Fitting a minibinder to a cullin neddylation domain

The chemical problem at this site is to cover a nonpolar patch while accommodating the polar groups around it. Valine, isoleucine and proline side chains lie beside a glutamine, a glutamate, a lysine and an arginine, and burying a polar group without a partner generally costs energy. The target is a cullin neddylation domain-containing protein from Digenea, possibly just one domain of it. Every structure and outcome here is a computational prediction, not a measurement.

Target sequence: MPLTPENQVQSITVKESEPERQETRARADENRRYVIEATIVRVMKARKTLGHGQLVVEVIEQLKSRFVPTPVMIKQRIESLIEREFLARMEDDRRVYRYLA

Starting binder, 93 residues: SNEEEEEEEEEENNLIILFMFLVILMDKESIKKVKKLVVELDSEDHDIKKIIKKLRKIPGFKKSMKEIKKLFPEEFKDKSFDKFFNKVKNGLQ

This is the structural model for those sequences.
Amino acid sequence: MPLTPENQVQSITVKESEPERQETRARADENRRYVIEATIVRVMKARKTLGHGQLVVEVIEQLKSRFVPTPVMIKQRIESLIEREFLARMEDDRRVYRYLA
Amino acid sequence: SNEEEEEEEEEENNLIILFMFLVILMDKESIKKVKKLVVELDSEDHDIKKIIKKLRKIPGFKKSMKEIKKLFPEEFKDKSFDKFFNKVKNGLQ
Repeated sequence: MPLTPENQVQSITVKESEPERQETRARADENRRYVIEATIVRVMKARKTLGHGQLVVEVIEQLKSRFVPTPVMIKQRIESLIEREFLARMEDDRRVYRYLA
Repeated sequence: SNEEEEEEEEEENNLIILFMFLVILMDKESIKKVKKLVVELDSEDHDIKKIIKKLRKIPGFKKSMKEIKKLFPEEFKDKSFDKFFNKVKNGLQ
């Protein structure tokens, strides 16, 4: 009687290959950049104008429970938002940003 | 002079980085005090030395300074920040 089916209840532990782990990490990094940008926009929309130091500290205060952005990450996201015209630097004090969008 | 402006700008940048780390580590009441100093730094007439003096008086300052080295070792590869950090920690000018 060869027909007793072996029920292979596979405990599916999804093991990521090395390329899949790299892709997962890249998606996580992209999500972090998105979260930082969304936080910057939310702060600037409420404040209208804000100095660089105040902006950075408010972003960190809001995000620290989820992950800790580096100073470089925040600066890069601010520069990206300026390039995309969500923010502008003030003419008289380039340490101060104003909300555009 | 160029040297004074460059040194002050460098100190401002390093102080902002330090504020970021302190806001990560400090309690809610101390963070309020740090945030007031951030506002003072953004003012046109700020005085970095006066701000540092006030920063050192915030409860938990010394404990937080010790933890920063443990949590953010990559930042201390920057010699400018490392020098600034030690000046603020030790109270030297």

All mutations are in the binder, and target residues are always labelled as such. Each candidate is made from, and compared with, the current lead, the best design so far.

1. What follows from E12→K, F19→L and M20→E in helix 1, with V38→Y in helix 2? Result: the candidate is far inferior by the score, with no reliable placement on the target. In the starting design, E12 forms a salt bridge with target R95, M20 lies against target V56, I60 and P71, and V38 meets target G53, Q54 and V57. F19 only grazes target V57. Reversing one charge and putting another on a nonpolar patch are plausible liabilities, though neither is tested alone.

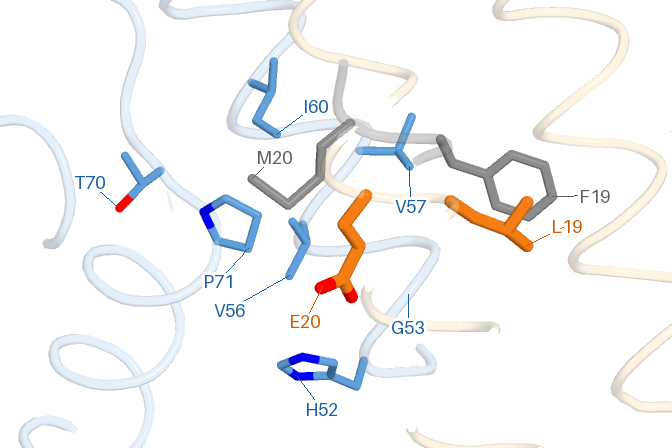
M20→E and F19→L near target V56, V57, I60 and P71, with old side chains gray, new ones orange and target residues blue. The close-ups each come from a single predicted structure, whose polar contacts are dashed; the discussion ignores those that don't recur across predictions.

2. How do K35→A and V38→F, both in helix 2, fare? Result: they are expected to hurt greatly, and the model finds no dependable binding arrangement. Alanine cannot make K35's salt bridge to target E61. Phenylalanine may also be too large where valine sits close to the target helix at G53.

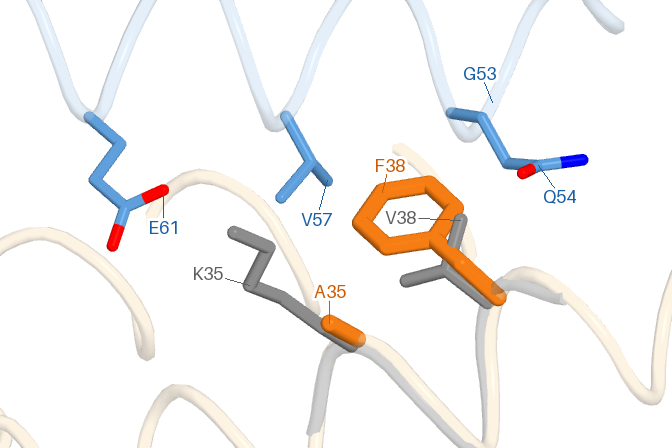
V38→F and K35→A, overlaid on the earlier pose, near target G53, Q54, V57 and E61.

3. What do V23→Y, I24→L, M26→R and V38→I do? Result: by the score this candidate is far inferior, and its position is uncertain. At the end of helix 1, V23 touches target I60 and E61 and hydrogen-bonds through its backbone to target K64, while I24 covers target I60 and V68. Loop residue M26 has no lasting contact. Tyrosine's bulk is one suspect, but the reshaping at 24 or 38 could also matter.

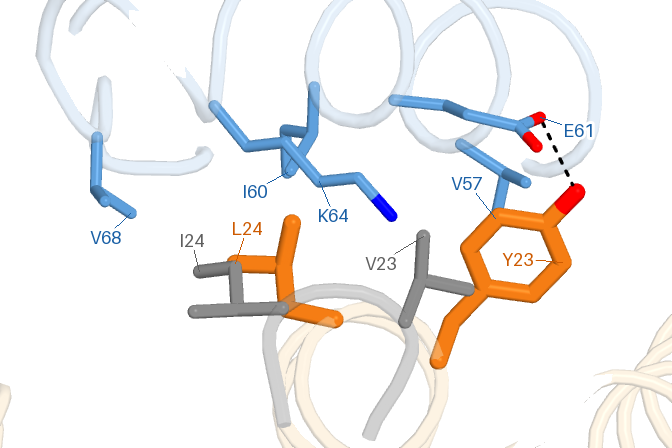
V23→Y and I24→L near target I60, E61, K64 and V68.

4. What is the effect of V23→W, I31→D and D42→Y? Result: a large loss is predicted, with no trustworthy complex. D42, in helix 2, hydrogen-bonds to both the side chain and backbone of target Q54, which a bulky phenol is unlikely to reproduce. Tryptophan may crowd position 23, and aspartate at 31 puts a negative charge near target E61, which I31 only brushes.

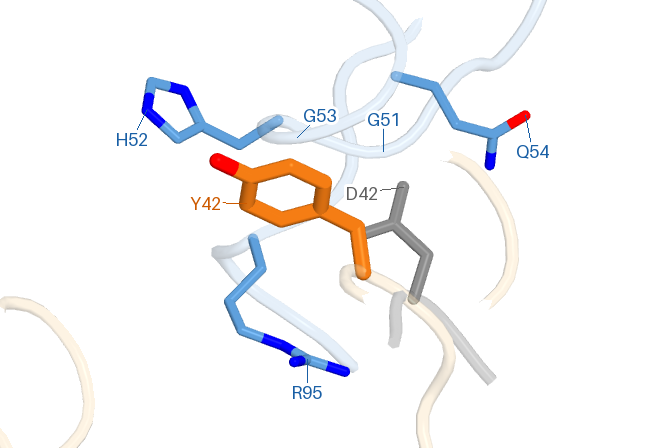
D42→Y, overlaid on the earlier pose, near target G51, G53, Q54 and R95.

5. How do E12→I, D42→E and V88→A compare? Result: the candidate is superior by the score and becomes the current lead. E42 keeps the bonds to target Q54 and also reaches the backbone of target H52 and G53. Backbone NH groups at the start of a helix welcome a carboxylate, and glutamate's extra carbon may position it better. I12 trades its salt bridge for packing against target R95, whose side chain has a nonpolar stem. Position 88 stays off the interface, and V38 loses touch with target V57. No single mutation can claim the gain.

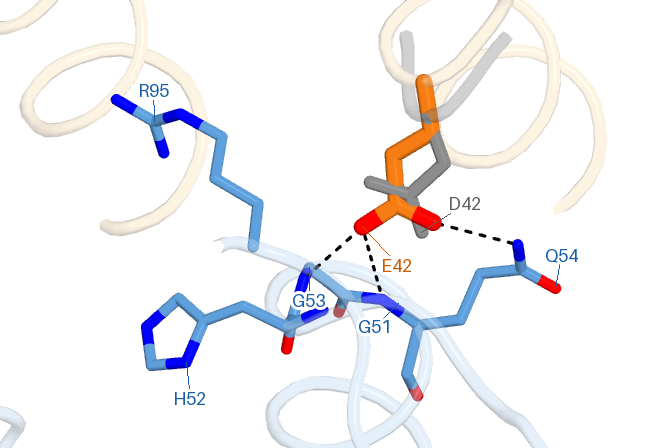
D42→E near target G51, H52, G53 and Q54.

6. What comes of I24→T, D27→P, V38→T and E42→D? Result: the set is expected to hurt. D42 retains its bond to the side chain of target Q54 but loses the backbone bonds, consistent with glutamate's reach being useful. The smaller, more polar T24 keeps target V68 but releases target I60. T38 adds a contact with target V57, and loop position 27 makes none before or after.

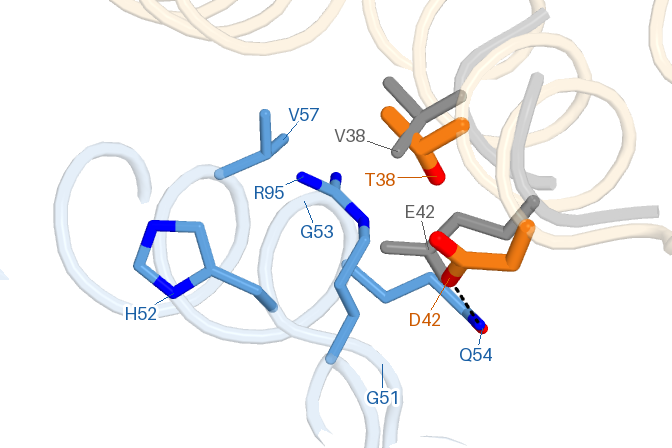
E42→D and V38→T near target G53, Q54 and V57.

7. Where do N13→D and I16→V, both in helix 1, leave the design? Result: they are expected to help, and both pass into the current lead. N13 scarcely reaches target R95, whereas the similarly sized but charged D13 forms a salt bridge with it. Position 16 shifts from target H52 and G53 to target G53 and V56. Charge pairing, a closer fit of the smaller valine, or both may explain the gain.

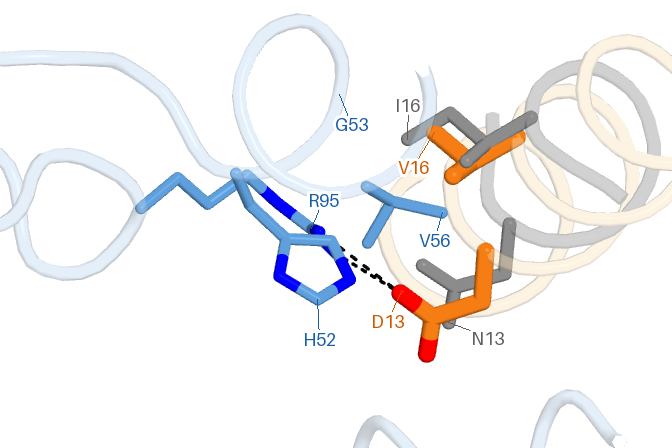
I16→V and N13→D near target H52, G53, V56 and R95.

8. What happens with M20→A and H46→Y? Result: the score is essentially unchanged, so the current lead stays. A20 keeps target P71 but gives up target V56 and I60. Binder F72 and E75 also lose their contacts with target V68 and P71, respectively, and loop position 46 remains away from the target. The contacts do not explain why these losses cost so little.

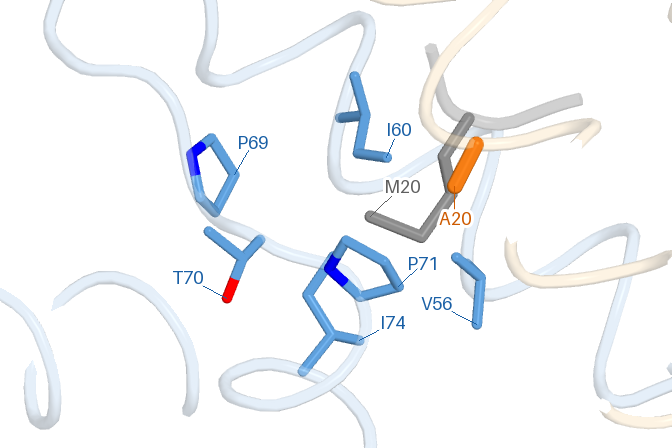
M20→A near target V56, I60 and P71.

9. How does a candidate with E11→Q, I12→E and E67→K rank? Result: it is inferior by the score. E12 recovers a salt bridge to target R95 in place of isoleucine's packing, while positions 11 and 67 have no persistent contact in either form. With D13 available to pair with that arginine, another acid may offer less than a nonpolar cover, although the other charge changes could contribute.

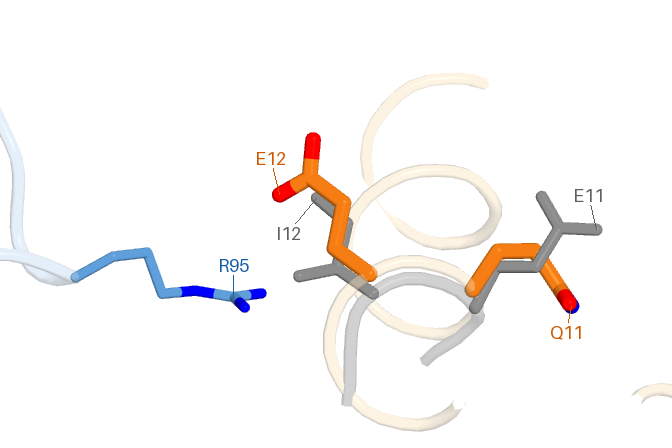
I12→E and E11→Q near target R95.

10. What do D13→Y and V23→I bring? Result: the pair is expected to hurt badly. Y13 rests against target K75, and the salt bridge to target R95 disappears. I23 keeps target V57 and the backbone bond to target K64 but loses target I60. Binder V16, M20 and V38 all gain contacts, so touching more residues need not improve a prediction. The missing charge pair is a plausible cause, as is a poorer fit at 23.

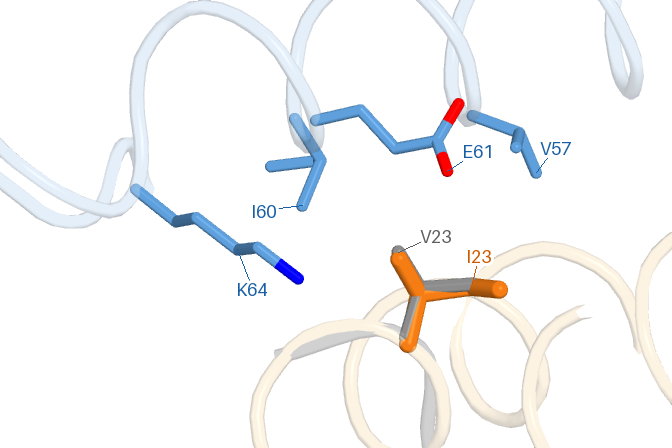
V23→I near target V57, I60, E61 and K64.

11. How do V16→I, M20→A, D27→G and K28→P perform? Result: the candidate is about level by the score and is not carried forward. I16 returns to target H52 and G53, A20 again holds only target P71, and binder E75 loses that proline. Positions 27 and 28, at the entry to helix 2, stay clear of the target. Methionine's broad coverage again appears dispensable, and the tolerance of I16 hints that D13 matters more in candidate 7.

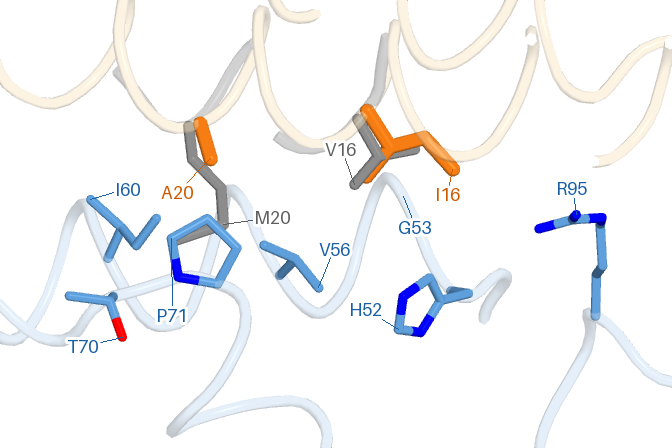
M20→A and V16→I near target H52, G53, V56, I60 and P71.

12. What is the outcome of V38→T, V39→K and D82→S? Result: by the score, the candidate is inferior. Threonine, a polar counterpart of valine, keeps target G53 and Q54 and adds target V57. K39 lies against target Q54 as valine does, and binder M20 gains target T70 and I74. Position 82, in helix 6, has no stable target contact. Nothing in these contacts accounts for the decline.

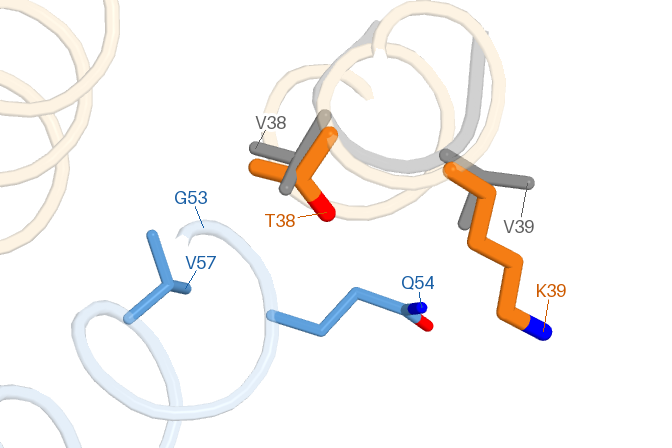
V38→T and V39→K near target G53, Q54 and V57.

13. What follows from E9→R, I12→L, I17→M and F21→Y, all along helix 1? Result: they are expected to hurt considerably. Position 9 loses a backbone hydrogen bond to target R95 and now brings a like charge near it. L12 still touches that arginine, and M17 and Y21 still touch target P71. However, binder V16, F72 and E75 lose target V56, V68 and P71, respectively. Repulsion or altered side-chain shapes may shift the helix.

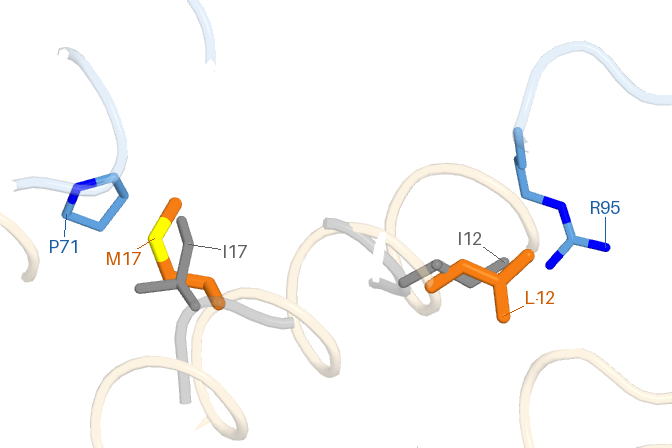
I17→M and I12→L near target P71 and R95.

14. How do V16→I, V23→S and K35→R fare? Result: this candidate is far inferior by the score and has no credible docked position. In the current lead, V23 covers target V57 and I60, while K35 lies along target V57 and E61 and pairs with the latter's charge. Serine offers little nonpolar surface, and arginine keeps the charge but changes its geometry. Since candidate 11 tolerates I16, suspicion falls mainly on these two.

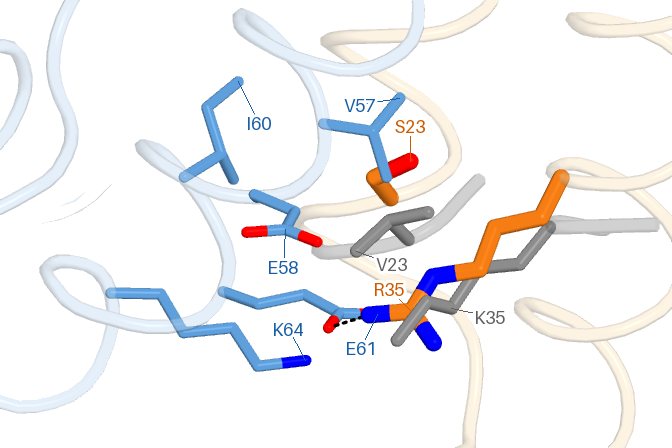
V23→S and K35→R near target V57, I60, E61 and K64.

15. What is the effect of M20→I and F21→L? Result: a steep decline is predicted. I20 meets the same target residues as methionine, but L21 no longer reaches target P71. Binder V16 loses target V56 and K35 packs less against target E61, though M26 gains a backbone bond to target K64. Aromatic rings stack well on proline, so losing the ring may matter. Isoleucine's branch near the backbone could also fit poorly where alanine and flexible methionine are accepted.

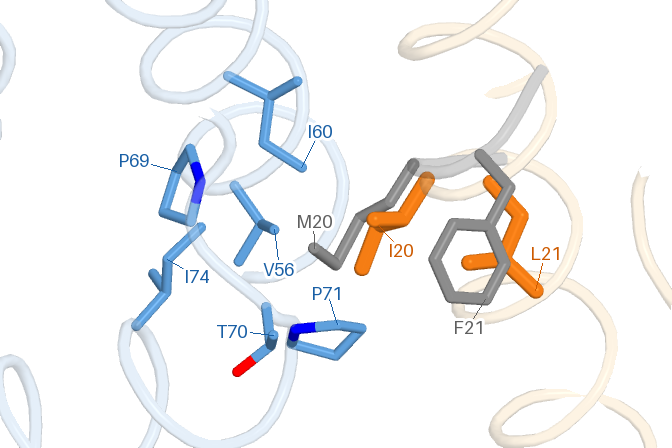
M20→I and F21→L near target V56, I60 and P71.

16. What do F21→Y, V38→T, V39→K and L71→Q do together? Result: superior by the score, this candidate becomes the current lead. Y21 keeps a ring on target P71, T38 stays on target G53 and Q54, and K39 stays on target Q54. Binder position 71, in helix 4, makes no lasting contact. The more polar side chains may suit the interface's wet edge, but the unchanged contacts do not explain the gain. Candidates 12 and 13 contain the same interface mutations and fall behind, so context evidently matters.

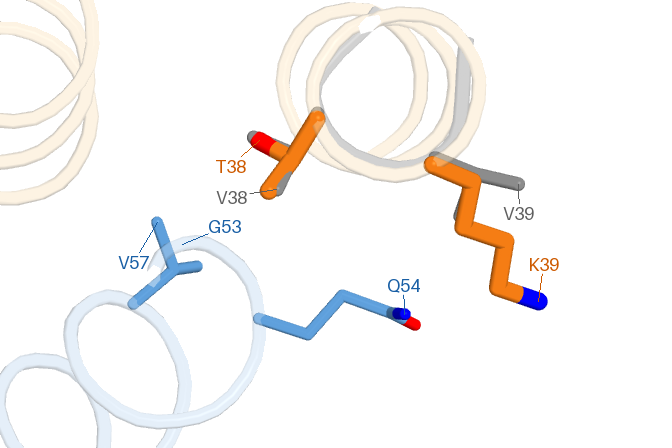
V38→T and V39→K near target G53, Q54 and V57.

The best design overall is candidate 16, far superior to the start by the score and with a confidently predicted interface. It carries E12→I, N13→D, I16→V, F21→Y, V38→T, V39→K, D42→E, L71→Q and V88→A.

Final binder: SNEEEEEEEEEIDNLVILFMYLVILMDKESIKKVKKLTKELESEDHDIKKIIKKLRKIPGFKKSMKEIKKQFPEEFKDKSFDKFFNKAKNGLQ

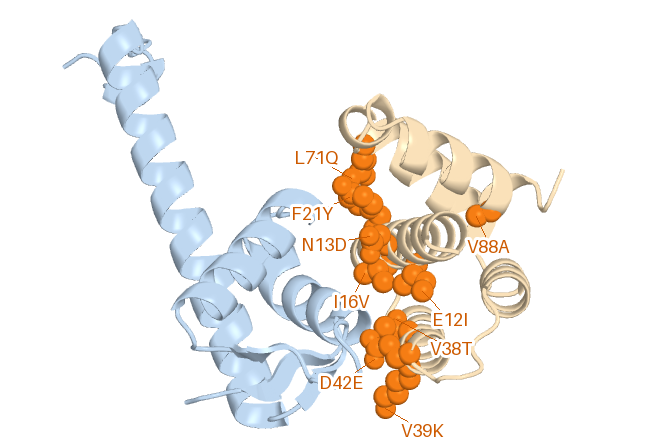
The final complex, with the target pale blue, the binder pale orange and side chains that differ from the start as orange spheres.

The predictions favor a nonpolar face on helix 1, with V16, I17, M20, V23 and I24 spread over target G53, V56, V57, I60, V68 and P71, and an aromatic ring at 21 against that proline. Position 20 tolerates alanine, whereas every candidate replacing V23 falls far behind. Around this face, they favor glutamate at 42 for the target backbone at G53 and Q54, lysine at 35 for target E61, and acids at 9 and 13 with isoleucine at 12 for target R95. Position 38 seems to suit a compact valine or threonine.

The modelled results argue against bulky rings at 23, 38 and 42, positive charges near target R95, and an acid on the nonpolar patch. Because every candidate combines mutations, these preferences remain inferences about individual positions.